User: How can a small helical protein cover a surface where greasy side chains lie among charged ones, without stranding polar groups away from water? The target is a YqaJ viral recombinase family protein from Erysipelotrichaceae.

Target sequence: MADLFKETDQYLVESYSSHEEWLSSRGKGIGGSDASALCDQSRFKTLQDLWFEKIQGQKKPVGGPNVEYGKTAEPALRTLYQAKHLDQDVQYVEDAVLVSKGCSWRRYSPDGLIWEPETGRRGILEIKTSQVNNGLKAQEWAEGVPIEYYLQVLHGLLVTGFDFVTVTAELRYWDGRVEIIERSYAREDVQSDLEALDRIERENWEKYFAAEEIPPLALTL

Starting minibinder: MARRYTEADRERAERIFDKYFDEIRRIFGGGEEDRLERFRKANDAIMREAERLIREYRERRRR

Modelled complex:
Amino acid sequence: MADLFKETDQYLVESYSSHEEWLSSRGKGIGGSDASALCDQSRFKTLQDLWFEKIQGQKKPVGGPNVEYGKTAEPALRTLYQAKHLDQDVQYVEDAVLVSKGCSWRRYSPDGLIWEPETGRRGILEIKTSQVNNGLKAQEWAEGVPIEYYLQVLHGLLVTGFDFVTVTAELRYWDGRVEIIERSYAREDVQSDLEALDRIERENWEKYFAAEEIPPLALTL
Amino acid sequence: MARRYTEADRERAERIFDKYFDEIRRIFGGGEEDRLERFRKANDAIMREAERLIREYRERRRR
């Protein structure tokens, strides 16, 4: 049984003794949830917002009932995933961070790591909860995952070098319906997107974060 | 390569999923008080049931 929360040629594992220490560690680089903002592809955080957060320590408040719901649901959703995929070994270490050896500013906090004993494949599990209150969001989930989450899991593949990622998402609709869906992406099927993500992340990191130069408000106008 | 889990395992997992969906509808269809704590407690039961299925499967694998 492979233990994926151990150092490999691709990544180090940093373990924190508390959630508060884990939160503080987010300032050390670019996590998976930062990837879309680093690429200026986030509807929720601009590249400039990310820069002020990382370089000047300015944090915008993030929270609310949806965040608390997601934290509450996550352990159950992980266990439900495992029960549906008995042929996979789903591993999780609370407050662990994977750090890329090739790019020390690339960090990833997995919701799970997947070992497939019969194939030797390694995967990332990402767990999402989403209130689907409009047709656009419904279409995004019907066609795949929202772009922010797609870039998040591709960032995880850049850090780990793993073979695939699975997003398991609990969707709650305005009419009270609830469903759990899965979206899986094999590395070979997203290779061109991985190469583009890698290039864009390196360019923006070097140009703005390493150099400490404020990025423009590129997508404002 | 032969599957090591049965149709019974799959059906059992689906029943656990159904219980999870039912608890969401019950808890979040009611009053606002302590809904997240009730959800967390109900999730503990769901997780224990799923973990038992997982353990039983793993025991069968070991012979």

Expert: The binder lays two helices across a target helix and the neighboring loops and strands. The structures here are computed, so every effect on binding is a prediction rather than a measurement. Each candidate is compared with the baseline, the best design so far.

User: Binder Y57, in the second helix, rests against target loop residue L86. What does Y57M do?

Expert: It ranks far lower, and the starting design stays. No reliable bound arrangement emerges, so the new contacts are unknown. Possibly a flexible methionine cannot replace the ring's broad, rigid surface.

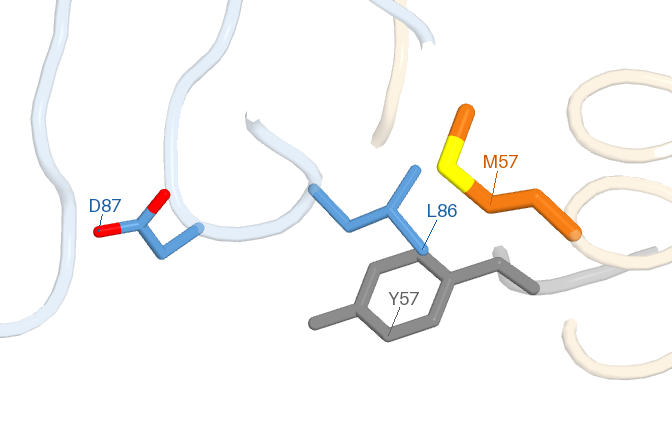
Y57M near target L86 and D87, with the old side chain gray, the new one orange and target residues blue. The close-ups each come from a single predicted structure, whose polar contacts are dashed; the text counts only contacts that most of the models share.

User: And Y57F, at that same contact with L86?

Expert: Predicted binding is essentially unchanged, so tyrosine stays. Phenylalanine still meets L86, suggesting that the ring matters more than its hydroxyl.

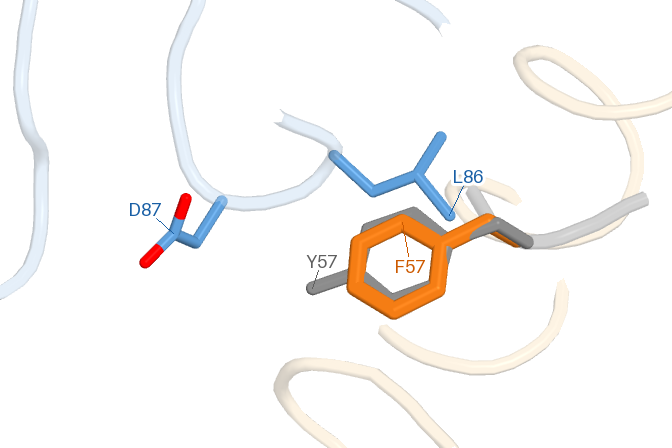
Y57F beside target L86 and D87.

User: Binder N43, in the second helix, hydrogen-bonds to the backbone of target T72 and touches A76. What about N43F?

Expert: The candidate ranks about level and is not kept. Phenylalanine finds no lasting partner. Elsewhere, binder F28 and L53 reach target R172 and L86 respectively, while binder I46 leaves target L80. These shifts may offset one another.

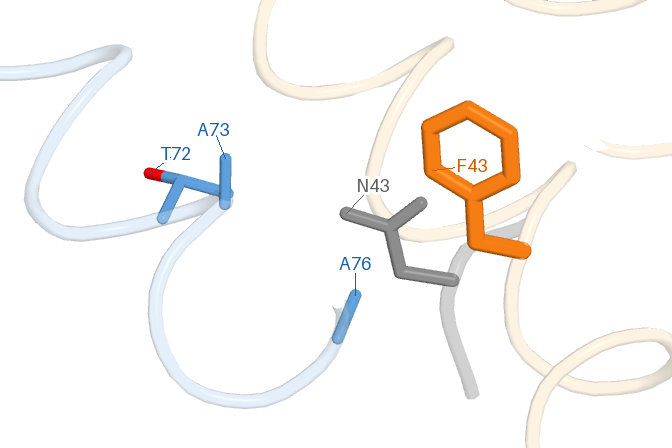
N43F with target T72, A73 and A76.

User: On the same helix, binder F39 lies against target Y69, T72 and A73. How does F39M fare?

Expert: It is computed to be roughly neutral, leaving the baseline alone. Methionine retains only Y69, and binder I54 loses target L86. New contacts from binder F28, A50 and L53 to target R172, T79 and L86, respectively, may compensate.

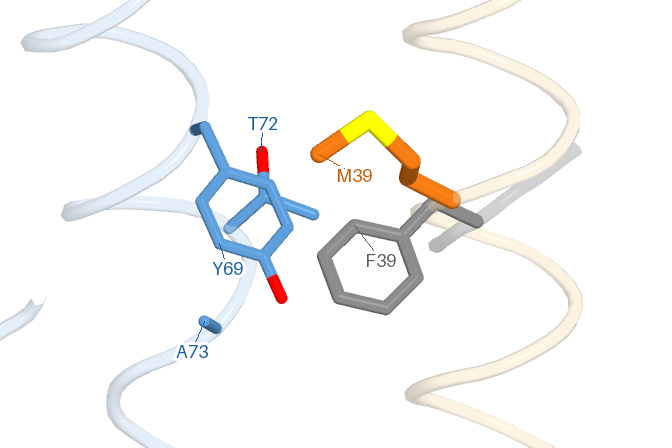
F39M facing target Y69, T72 and A73.

User: What if N43A replaces the asparagine that bonds to target T72 and touches A76?

Expert: That mutation is predicted to improve binding, and it enters the baseline. Alanine only grazes A76, but binder A50 now meets target T79, and binder L53 meets target L86. A small side chain may let the helix settle while avoiding the cost of burying an amide. Phenylalanine also removes the amide, but its bulk could cancel that benefit.

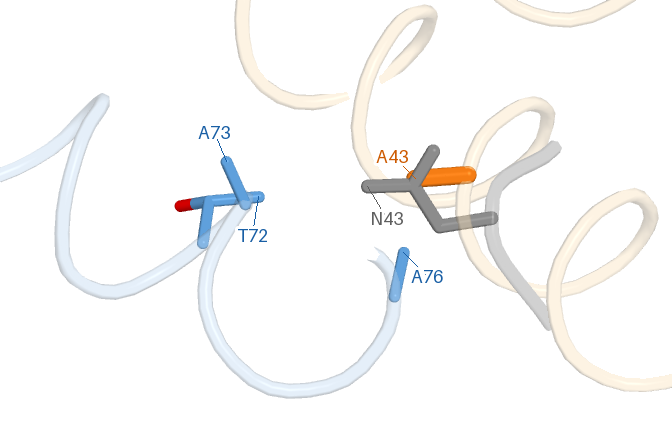
N43A next to target T72, A73 and A76.

User: Binder A13, in the first helix, just brushes target A83. What happens with A13Y?

Expert: The result is a large predicted loss, so alanine remains. Tyrosine reaches target L80, A83 and K84, but binder F17, I46 and A50 lose their respective contacts with target K84, L80 and T79. The ring probably acts as a wedge, displacing its neighbors.

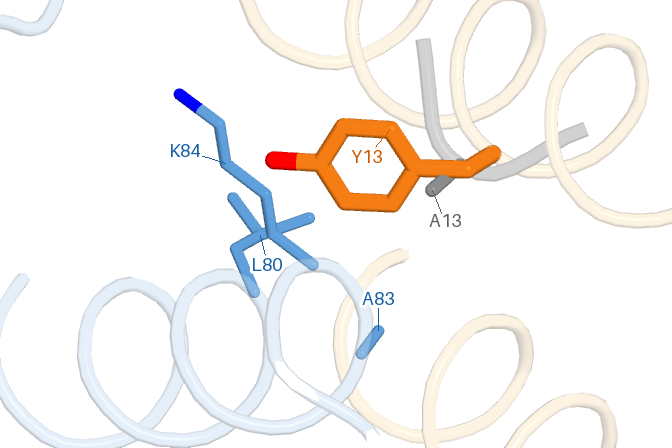
A13Y against target L80, A83 and K84.

User: Back at binder F39, over target Y69, T72 and A73, what does F39L do?

Expert: The ranking hardly moves, and the mutation is not adopted. Leucine keeps those partners, while binder F28 picks up target R172. Together with methionine, it suggests that this position accepts hydrophobic side chains without a ring.

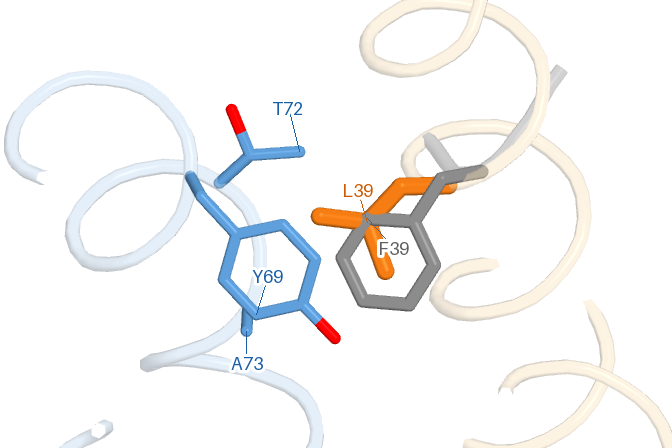
F39L alongside target Y69, T72 and A73.

User: Binder F17, in the first helix, nestles among target L80, K84 and I180. How about F17D?

Expert: It is predicted to diminish binding and is dropped. Aspartate forms a salt bridge with K84 but gives up L80 and I180, although binder I16 now touches target L80. The charge pair apparently cannot repay the lost nonpolar contact.

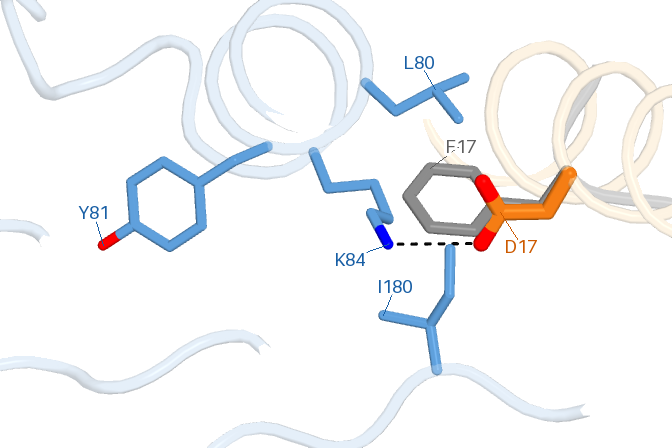
F17D among target L80, Y81, K84 and I180.

User: Near the binder's end, R61 makes glancing contact with target E118. What follows from R61N?

Expert: There is no clear predicted change, so the baseline holds. Asparagine has no persistent target contact, and the arginine probably contributes little to begin with.

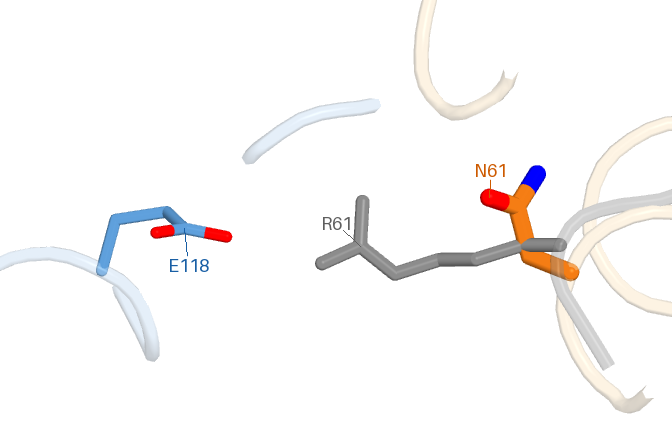
R61N near target E118.

User: Binder R58, in the second helix, hydrogen-bonds to target Q82 and forms a salt bridge with D89. And R58S?

Expert: This candidate ranks alongside the baseline and is not carried forward. Serine loses both interactions. Water competes for such polar partners, which may leave their net value small.

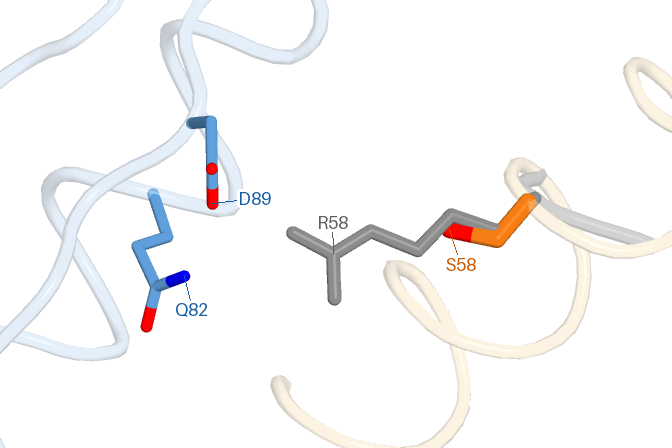
R58S with target Q82 and D89.

User: Binder Y5, in the opening loop, leans on target L86 and D87. What does Y5P bring?

Expert: A predicted gain, and it joins N43A in the baseline. Proline touches the same residues, so the contacts do not explain the result. Its ring restricts the backbone and might hold the loop in a suitable shape.

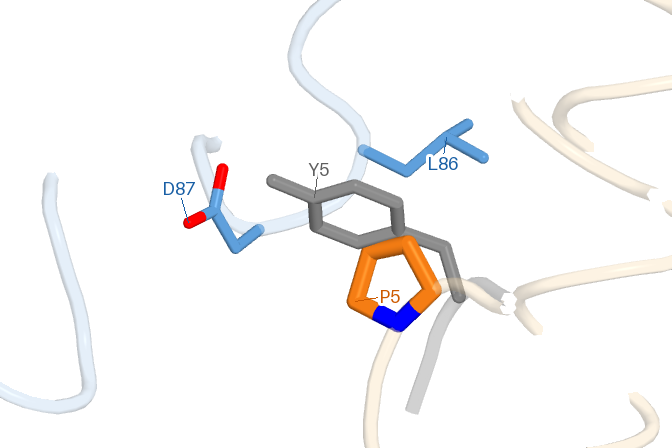
Y5P beside target L86 and D87.

User: With that proline present, binder A13 still skims target A83. How does A13Y fare here?

Expert: It is computed to be strongly unfavorable and is again discarded. Tyrosine contacts target L80, A83 and K84, while binder F17 loses both L80 and K84. The rings seem to compete for the same space.

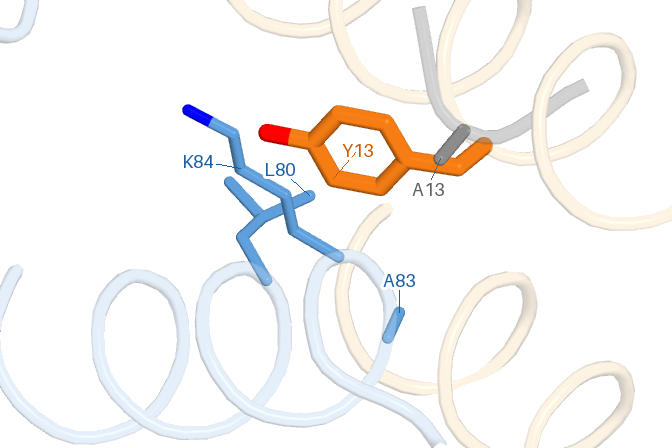
A13Y in the proline-containing binder, with target L80, A83 and K84.

User: Binder F21, in the first helix, covers target strand residues V178, E179 and I180. What about F21L?

Expert: Predicted binding stays about the same, and phenylalanine is retained. Leucine covers the same stretch, and binder I24 adds contacts with target E170 and R172. A branched hydrophobic side chain appears sufficient here.

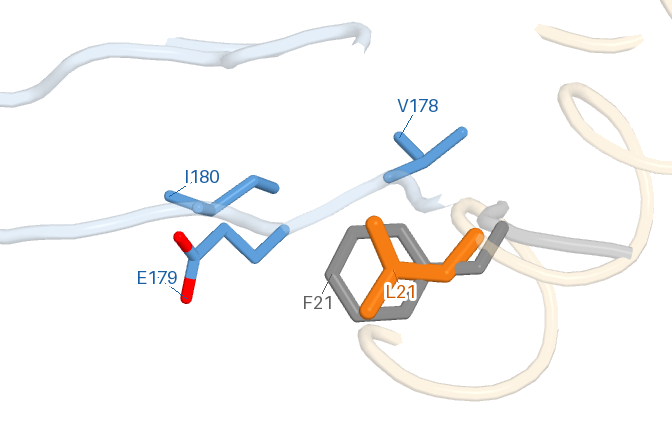
F21L over target V178, E179 and I180.

User: Binder R4, in the opening loop, forms a salt bridge with target E118. What does R4H change?

Expert: Little in the ranking, so arginine stays. Histidine hydrogen-bonds to E118 instead. Either interaction may serve, or neither may contribute much.

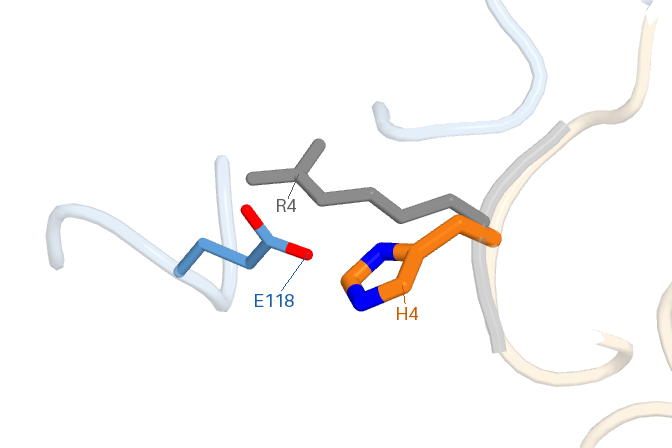
R4H facing target E118.

User: What does F17A do to the binder, where phenylalanine contacts target L80, K84 and I180?

Expert: It is predicted to impair binding severely and is rejected. Alanine scarcely reaches L80 and K84 and loses I180. Binder A13 gains contact with target A83 and K84, and binder I16 with target L80, but they seemingly cannot fill the ring's space. As with aspartate, lost hydrophobic bulk is the likely cause.

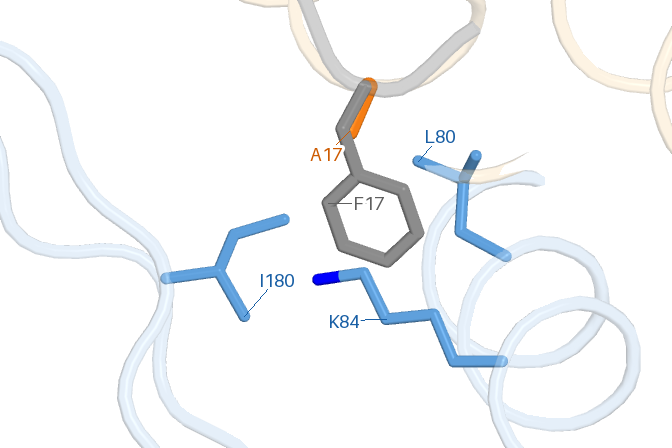
F17A amid target L80, K84 and I180.

User: Binder Y57 still sits against target L86. How does Y57F compare on this baseline?

Expert: It again ranks about equal and is not taken up. Phenylalanine preserves the L86 contact, consistent with a dispensable hydroxyl.

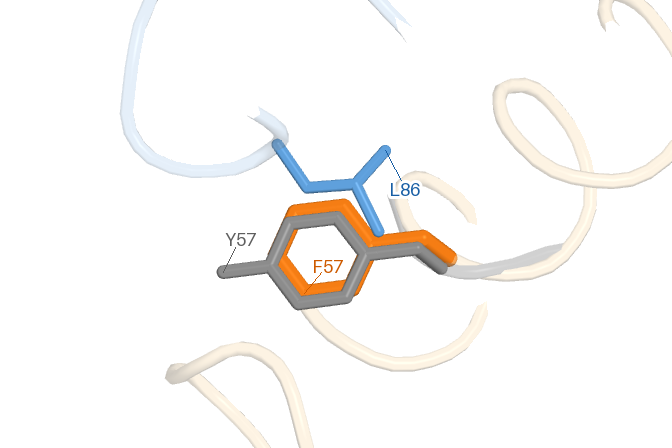
Y57F against target L86.

User: Which design is best overall, and what does this target want from a binder?

Expert: The best carries Y5P and N43A. It ranks higher than the start, and its interface is modeled with confidence.

Final sequence: MARRPTEADRERAERIFDKYFDEIRRIFGGGEEDRLERFRKAADAIMREAERLIREYRERRRR

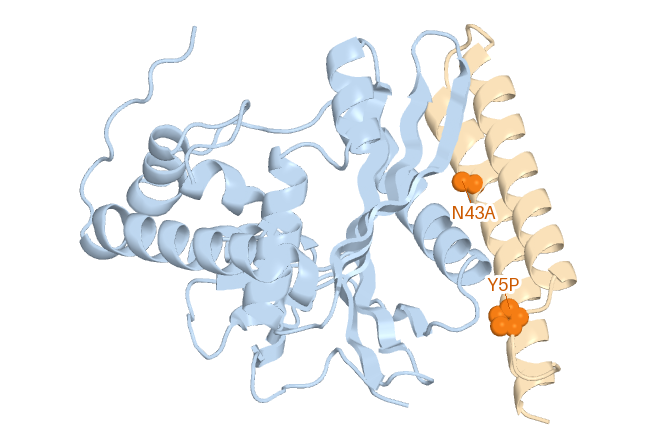
The final complex, with the target pale blue, the binder pale orange and the side chains changed by Y5P and N43A as orange spheres.

The predictions favor a large hydrophobic side chain at binder position 17, against target L80, K84 and I180, and an aromatic ring at 57, against target L86. They favor alanine at binder positions 13 and 43, facing the target helix, and proline at 5, beside the target loop.

Binder positions 21 and 39 tolerate leucine in place of phenylalanine, and 39 also takes methionine. The arginines at 4, 58 and 61 each appear individually replaceable. Binder Y20, L36, M47 and I54 also line the modeled interface, but their preferences are untested.

The changes to avoid, according to the predictions, are shrinking position 17 or making it aspartate, exchanging the ring at 57 for methionine, and crowding position 13 with a bulky residue, even one that makes new contacts of its own.